Researcher: The site on this DUF3870 domain-containing protein from Actinomycetes mixes acidic side chains, threonines, isoleucines and exposed loop backbone. How does a nanobody cover such a polar surface and replace the hydrogen bonds that water makes there?

The target is MGREIIVTGYAKMPTGTMVRALYGTLAMGARVDIETHTIIEGWASLFAPQTQKWVSELLTGRNLMSDDTEFVDRIQRDYWGSAQGAICQCYRDMVRRYRETYARQEAGSTSQHGSTPATQTGDESPMP

The starting nanobody is EVQLVESGGGLVQAGGSLRLSCVASGIIIENHLMAWYRQPPGNERDWVATITKRTINYADSVKGRFTVSRDNAKNTLYLQMNSLEPEDTATYYCWDGKNKIWGQGTLVTVSS

Modelled complex:
Amino acid sequence: MGREIIVTGYAKMPTGTMVRALYGTLAMGARVDIETHTIIEGWASLFAPQTQKWVSELLTGRNLMSDDTEFVDRIQRDYWGSAQGAICQCYRDMVRRYRETYARQEAGSTSQHGSTPATQTGDESPMP
Amino acid sequence: EVQLVESGGGLVQAGGSLRLSCVASGIIIENHLMAWYRQPPGNERDWVATITKRTINYADSVKGRFTVSRDNAKNTLYLQMNSLEPEDTATYYCWDGKNKIWGQGTLVTVSS
């Protein structure tokens, strides 16, 4: 059975009328399958429910270990709001935190350059 | 019994195409988060693509060349692979993220 974890990312919100009540921190989170590094469900602390859903759907299914620039590209291209930069920064912070935390928990089996199959804590081979 | 069974792998020359199938039995995969992974010989498993109810996401290395689709009537996930390169040589696995089930894999070999 695949284990899931929660990882978060944060960024400061710019000033503006749309986000005035959040002159603090934008938060982003994801429930992640640690065997596959896949976001099973994602969220961000945006006030408009439609915007929250749209961002959540873009997060779902992304892989936190893959070189995948599309989330940031889509936000930069298609999110025409004052939180655009903060959303991208949140995502980058979340990816960084995931990779750093994962590396720390797996340090006993690999060098910094020796990515291994995720077999140290579970079986990564396909199971017939 | 719940199973995912991949097929469609084989030997192909660089620049060629293959379509992989992942047939599910014992579950209905409609709207599931489903993914393709590949394991090159002697290397770790790499993410290829994920399909959800509303989105499809691809690793940068396959964008524009690979396409995921799902046929709910046949309970089958597809991976169309075009413009294949030797670096695409791997065993390809499908994964059901809802049930955490892997298929057995199908080997794709791309010759130069």

Modeller: The structures here are modelled, so every effect on binding is a prediction, not a measurement. Numbering runs sequentially along each chain, without an antibody scheme.

The nanobody's CDR2 lies along the target from Glu57 to Arg62. Its Leu33, in CDR1, rests on target Thr38 and Ile40, while CDR3 reaches target Glu4 and Asp33. Framework residues add contacts around target Thr36 and Asn63. Each mutant is compared with the best design so far, the baseline.

Researcher: Is Asn57Ala/Lys100Trp a favourable change to the nanobody?

Modeller: No, it is predicted to be strongly unfavourable, with no reliable bound arrangement. Binder Asn57 hydrogen-bonds to target Arg62 and the Thr60 backbone, and binder Lys100 forms salt bridges with target Glu4 and Asp33. Alanine has no polar side chain and tryptophan no charge, so either could be responsible.

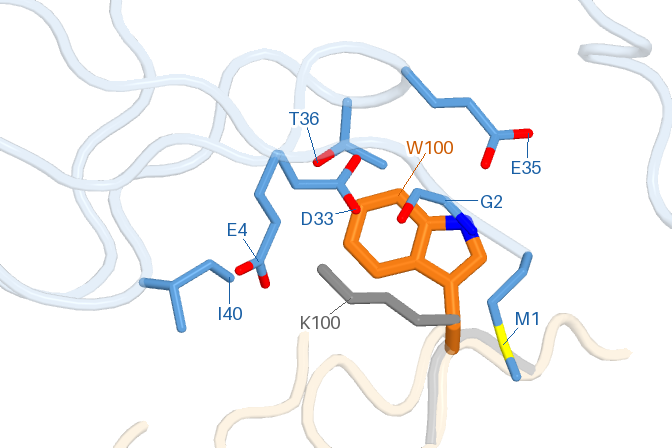
Lys100Trp near target Glu4 and Asp33, overlaid on the baseline pose, with the old side chain gray, the new one orange and target residues blue. Each close-up shows one of several predicted models, with close polar atoms joined by dashes; the text goes by what most predictions agree on, which may be fewer bonds.

Researcher: Is Thr55Asn/Asn57His a gain or a loss?

Modeller: A predicted gain, and it becomes the baseline. Binder Thr55 simply rests against target Glu57, whereas Asn55 hydrogen-bonds to its backbone. Binder His57 keeps asparagine's hydrogen bonds and also lies against target Gly61, as binder Leu33 now does. Both mutations seem suited to exposed backbone, though their contributions cannot be separated.

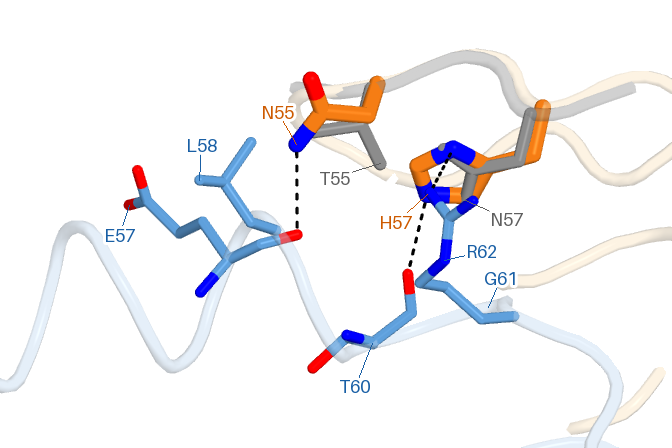
Thr55Asn/Asn57His beside target Glu57, Thr60, Gly61 and Arg62.

Researcher: Would Thr52Asp/Asn55Asp raise or lower binding?

Modeller: Lower it sharply, by prediction. The nanobody shifts, giving up Thr52's contact with target Thr60 and Asn55's backbone hydrogen bond. Binder Asp55 instead pairs with target Arg96, and Asp52 grazes target Arg99. Aspartate's side chain cannot donate a hydrogen bond, and the added negative charge may be unwelcome near target Glu57.

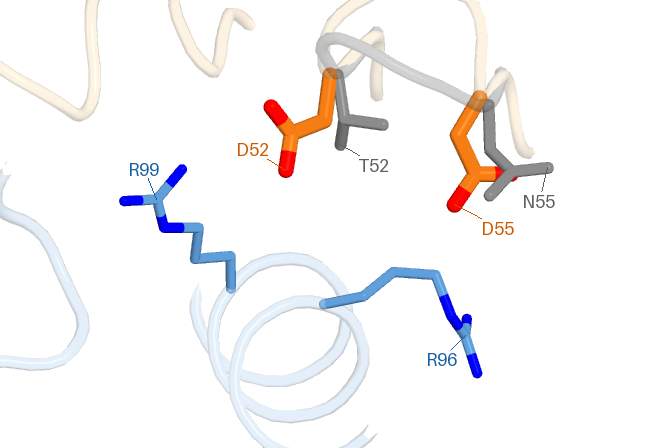
Thr52Asp/Asn55Asp with target Arg96 and Arg99, the earlier binder overlaid on the new pose.

Researcher: Is binding better after Gly97Lys?

Modeller: No, it is modelled as worse. Gly97 in CDR3 has no lasting target contact. Lysine reaches target Ile40, but binder Leu33 loses its hold on that residue. It may be a poor trade to put a charged side chain on a hydrophobic spot that leucine already covers.

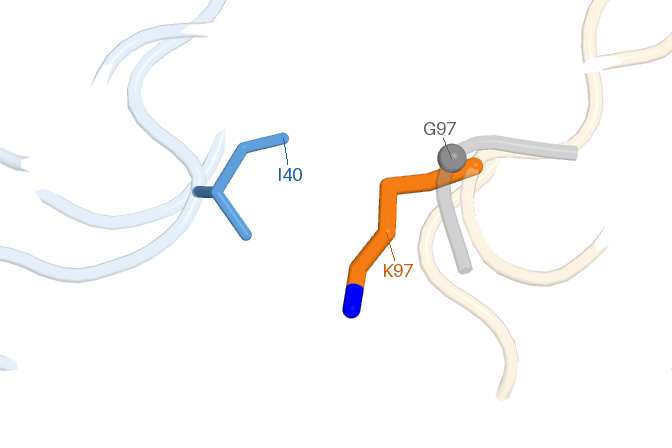
Gly97Lys beside target Ile40.

Researcher: Does Thr50Asn/Lys100Ile count as favourable?

Modeller: It is computed to be very unfavourable, and no dependable pose emerges. Binder Thr50, in CDR2, sits against target Gly61 and hydrogen-bonds to its backbone, a fit asparagine may not reproduce. Isoleucine at 100 also removes the charge facing target Glu4 and Asp33.

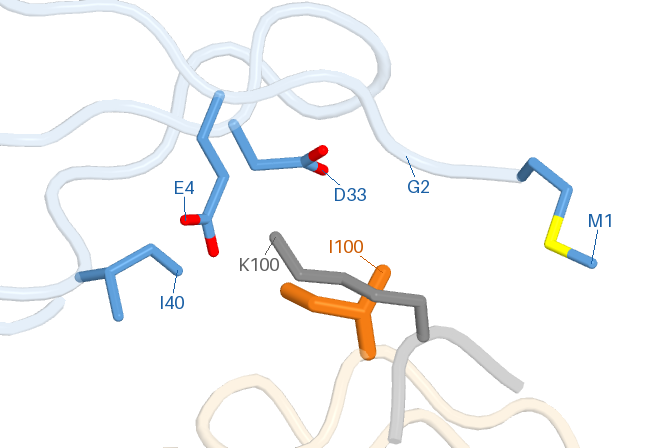
Lys100Ile near target Glu4 and Asp33.

Researcher: Gain or loss for Leu33Met/Thr50Val?

Modeller: A large predicted loss. Binder Met33 keeps target Ile40 and Gly61 but lets go of Thr38. Binder Val50 still meets Gly61, without the hydroxyl for a hydrogen bond. These modest contact changes do not fully explain so large a drop.

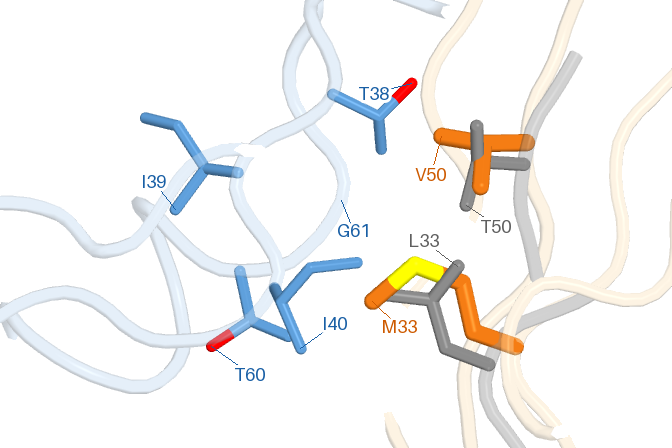
Leu33Met/Thr50Val with target Thr38, Ile40 and Gly61.

Researcher: Should Leu33Tyr/His57Gln raise binding or lower it?

Modeller: It is expected to lower it greatly, and the model finds no convincing placement. Tyrosine may be too bulky for leucine's place over target Thr38 and Ile40. Flexible glutamine may not reproduce histidine's fit along target Thr60 to Arg62.

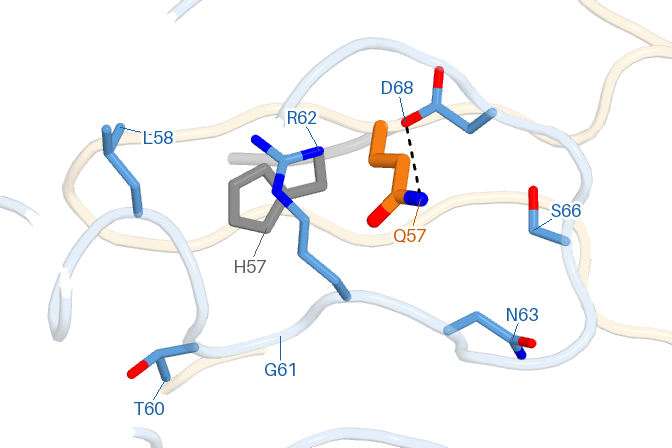
His57Gln near target Thr60, Gly61 and Arg62.

Researcher: Is binding better with Thr52Ile/Arg54Glu?

Modeller: Not better; it is predicted to be about unchanged, so the baseline stays. Binder Ile52 only brushes target Thr60. Binder Arg54 has a salt bridge with target Glu57 but also sits near the like charge of target Lys53, and Glu54 engages neither. Binder Asn55's hydrogen bond goes too. Perhaps arginine's attraction and repulsion roughly cancel.

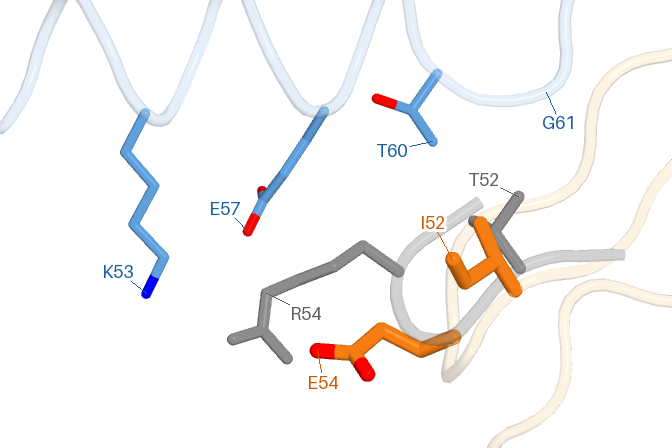
Thr52Ile/Arg54Glu with target Lys53, Glu57 and Thr60.

Researcher: Is Thr50Tyr/Gly97Val favourable?

Modeller: No, the prediction is heavily unfavourable, with no trustworthy pose. Binder Thr50 lies directly against target Gly61, probably leaving little room for a ring. Valine at 97 could also strain CDR3, since it cannot adopt all of glycine's backbone angles.

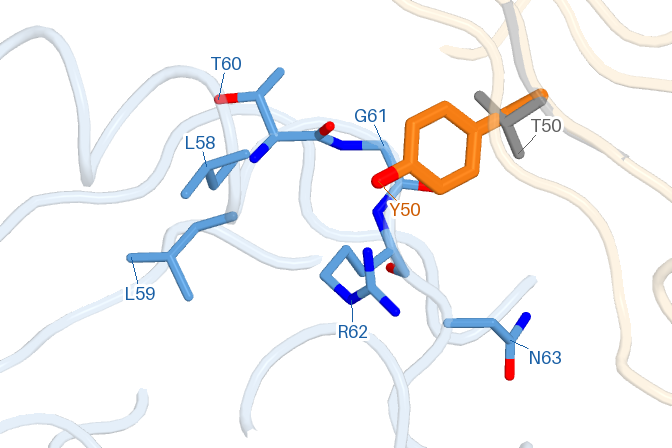
Thr50Tyr near target Thr60, Gly61 and Arg62, overlaid on the baseline pose.

Researcher: Is Leu33Arg/Asn55Thr a gain or a loss?

Modeller: Seemingly a severe loss, as the modelled nanobody finds no settled position. Arginine brings a long, charged side chain to target Ile40, and the return to Thr55 removes the amide that bonds to the target's Glu57 backbone. The starting design docks with Thr55, so arginine is the likelier cause.

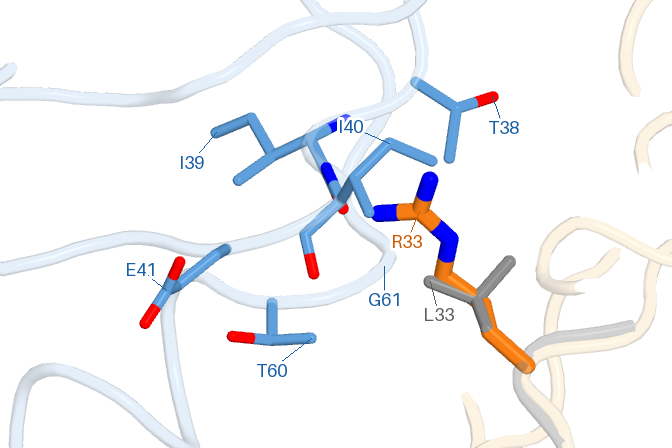
Leu33Arg near target Thr38 and Ile40, overlaid on the baseline pose.

Researcher: Would Arg54Tyr raise or lower binding?

Modeller: Raise it, the model predicts, and this is the new baseline. Binder Tyr54 stays against target Glu57, shedding both the salt bridge and the repulsion from target Lys53. Binder Asp60 also gains a backbone hydrogen bond with target Asp67. A neutral ring plausibly suits a spot where opposite charges sit together.

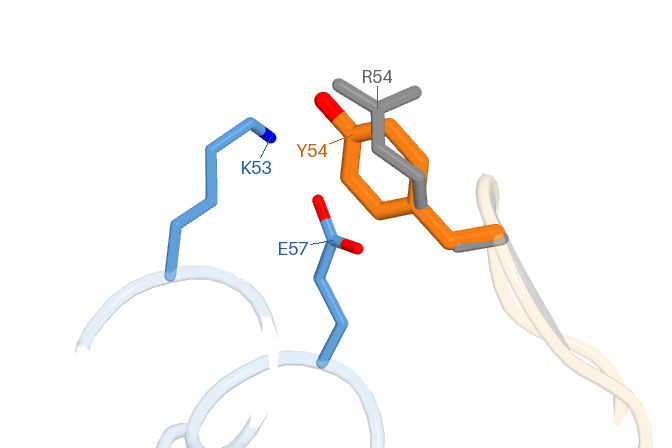
Arg54Tyr beside target Lys53 and Glu57.

Researcher: Is binding better after Leu33Thr?

Modeller: It is computed to be much the same, and the baseline stands. Leucine covers target Thr38, Ile40 and Gly61, while the shorter threonine only skims Thr38, Thr60 and Gly61. Binder Tyr37 loses its hydrogen bond to target Thr38, and binder Thr50 its bond to Gly61, while binder Trp102 gains contact with target Glu35. Those bonds appear dispensable here.

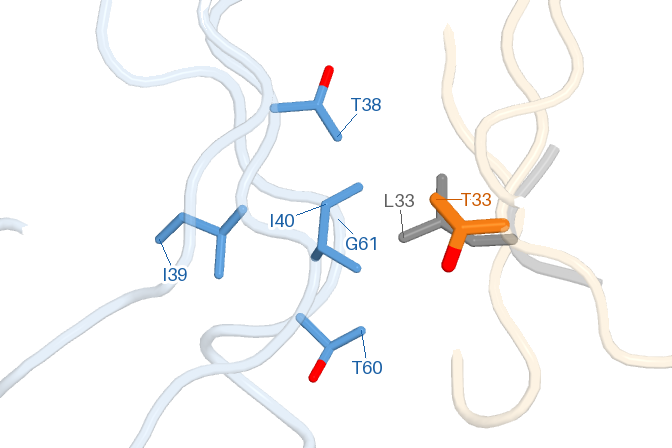
Leu33Thr with target Thr38, Ile40, Thr60 and Gly61.

Researcher: Is Thr50Pro/Tyr54Trp a favourable change?

Modeller: No, it is predicted to be markedly unfavourable. Binder Trp54 adds a hydrogen bond to target Glu57. Binder Pro50 still touches target Gly61 but cannot donate a hydrogen bond, and binder Leu33 and Tyr37 lose contacts with target Thr38 and Thr36 respectively. Proline may distort its strand, though the pairing leaves that uncertain.

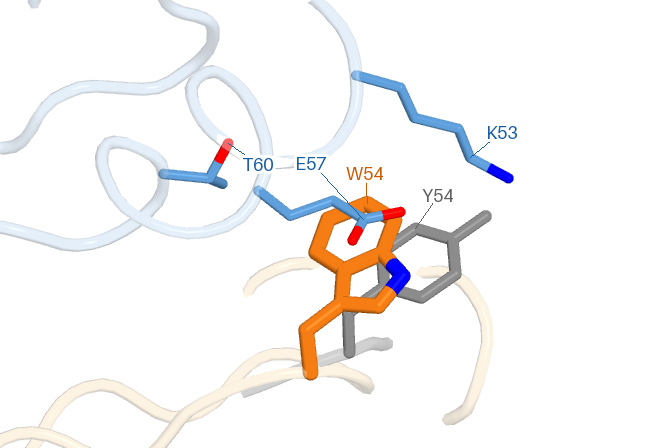
Tyr54Trp beside target Lys53, Glu57 and Thr60.

Researcher: Gain or loss with Lys100His?

Modeller: A loss, by prediction. Histidine still reaches target Gly2, Glu4 and Asp33, but hydrogen bonds replace lysine's salt bridges. Binder Asp60 also loses contacts along target Asp67 to Thr69. As a lone mutation, this suggests that the acidic pair prefers a full positive charge, which histidine usually lacks.

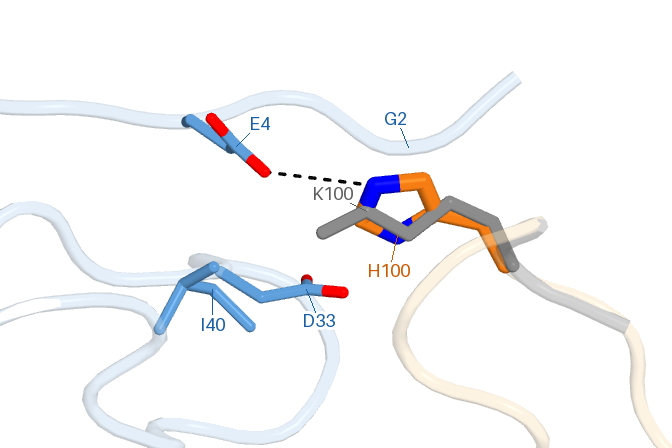
Lys100His with target Gly2, Glu4 and Asp33.

Researcher: Does Thr50Asp/Ala59Ser raise or lower binding?

Modeller: It is expected to lower it substantially. Binder Asp50 trades Gly61 for a salt bridge with target Arg62, and binder Ser59 loses alanine's faint contact with target Ser66 and Asp67. The nanobody moves, taking Leu33 off target Thr38 and Ile40. The new charge pair apparently cannot repay the disruption.

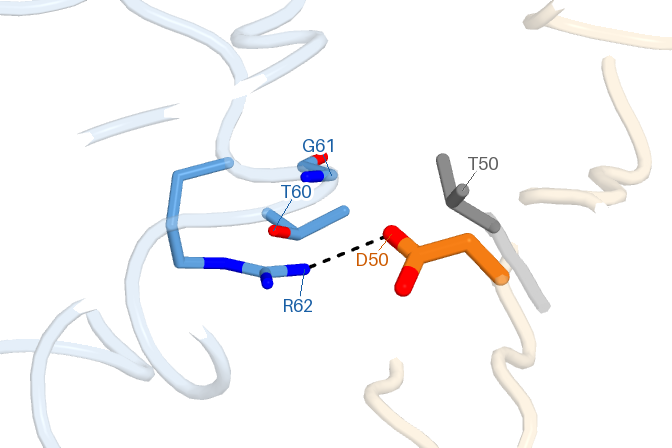
Thr50Asp with target Thr60, Gly61 and Arg62.

Researcher: Is binding better following Thr50Ile/Ala59Gly?

Modeller: No, it is modelled as far worse, without a credible docked position. Isoleucine keeps threonine's branching but puts extra nonpolar bulk against the target's Gly61 backbone. Glycine at binder position 59 may also loosen the end of CDR2.

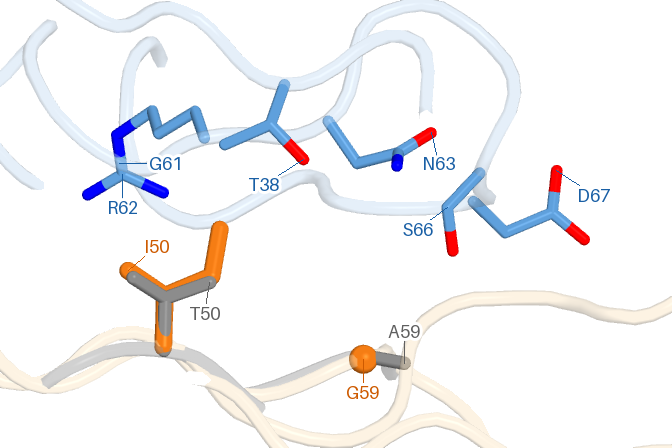
Thr50Ile/Ala59Gly near target Gly61, Ser66 and Asp67, overlaid on the baseline pose.

Researcher: Would you call Thr52Ile/Ile56Val favourable?

Modeller: Unfavourable, on the prediction. Binder Ile52 keeps the contact with target Thr60, and Val56 loses isoleucine's slight touch on target Glu70. Binder Lys63 gains a salt bridge with Glu70, but binder Tyr54 and Asn55 both release target Glu57. Asn55 also lets go in the earlier Ile52 mutant, so isoleucine may disturb the loop tip.

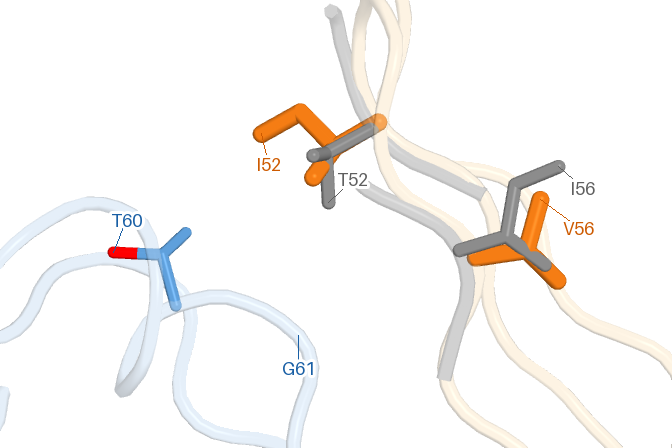
Thr52Ile/Ile56Val with target Thr60 and Gly61.

Researcher: Is Leu33Ile/Tyr54Trp a gain or a loss?

Modeller: A predicted gain, and it becomes the baseline. Binder Ile33 keeps target Ile40 and exchanges Thr38 and Gly61 for Thr60. Binder Trp54 hydrogen-bonds to target Glu57 and extends over Thr60, which may offset the hydrogen bonds that binder Tyr37 and Thr50 lose. Neither mutation is isolated, but tryptophan's fit here points to proline as the problem in Thr50Pro/Tyr54Trp.

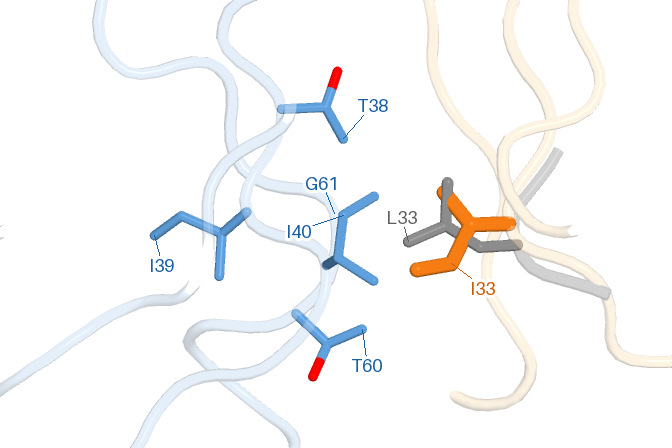
Leu33Ile with target Thr38, Ile40, Thr60 and Gly61.

Researcher: Which design comes out best overall?

Modeller: The one carrying Leu33Ile/Arg54Trp/Thr55Asn/Asn57His. It has a confidently modelled interface and is predicted to bind far better than the starting nanobody.

Its sequence is EVQLVESGGGLVQAGGSLRLSCVASGIIIENHIMAWYRQPPGNERDWVATITKWNIHYADSVKGRFTVSRDNAKNTLYLQMNSLEPEDTATYYCWDGKNKIWGQGTLVTVSS

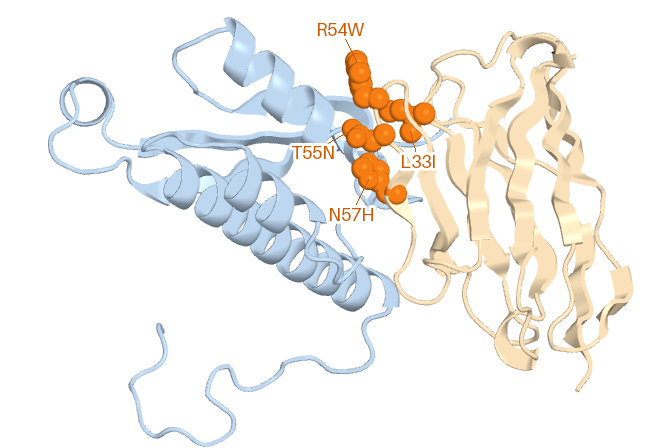
The final complex, with the target pale blue, the binder pale orange and the side chains that differ from the start as orange spheres.

Researcher: So what does this target want from a binder?

Modeller: The predictions favour a CDR2 that follows the target from Glu57 to Arg62. That means a neutral aromatic at binder position 54, with Asn55 and His57 hydrogen-bonding to exposed backbone. They favour keeping Thr52 and especially Thr50. Every mutant altering position 50 fares far worse, although each carries a second mutation, and since the best design lacks Thr50's hydrogen bond, its size and shape may matter more.

Binder position 33 suits a medium aliphatic side chain near target Ile40, with threonine tolerated, and position 100 suits lysine facing target Glu4 and Asp33. Binder Tyr37, Trp95 and Trp102 gather around target Thr36, and binder Trp47 covers target Asn63 and Ser66, though no mutant tests these.

The predictions argue against losing the charge at 100, putting lysine at 97, or placing long or bulky side chains at 33. They also disfavour aspartates at 50, 52 and 55, where the mutants find new salt bridges but shift the whole nanobody.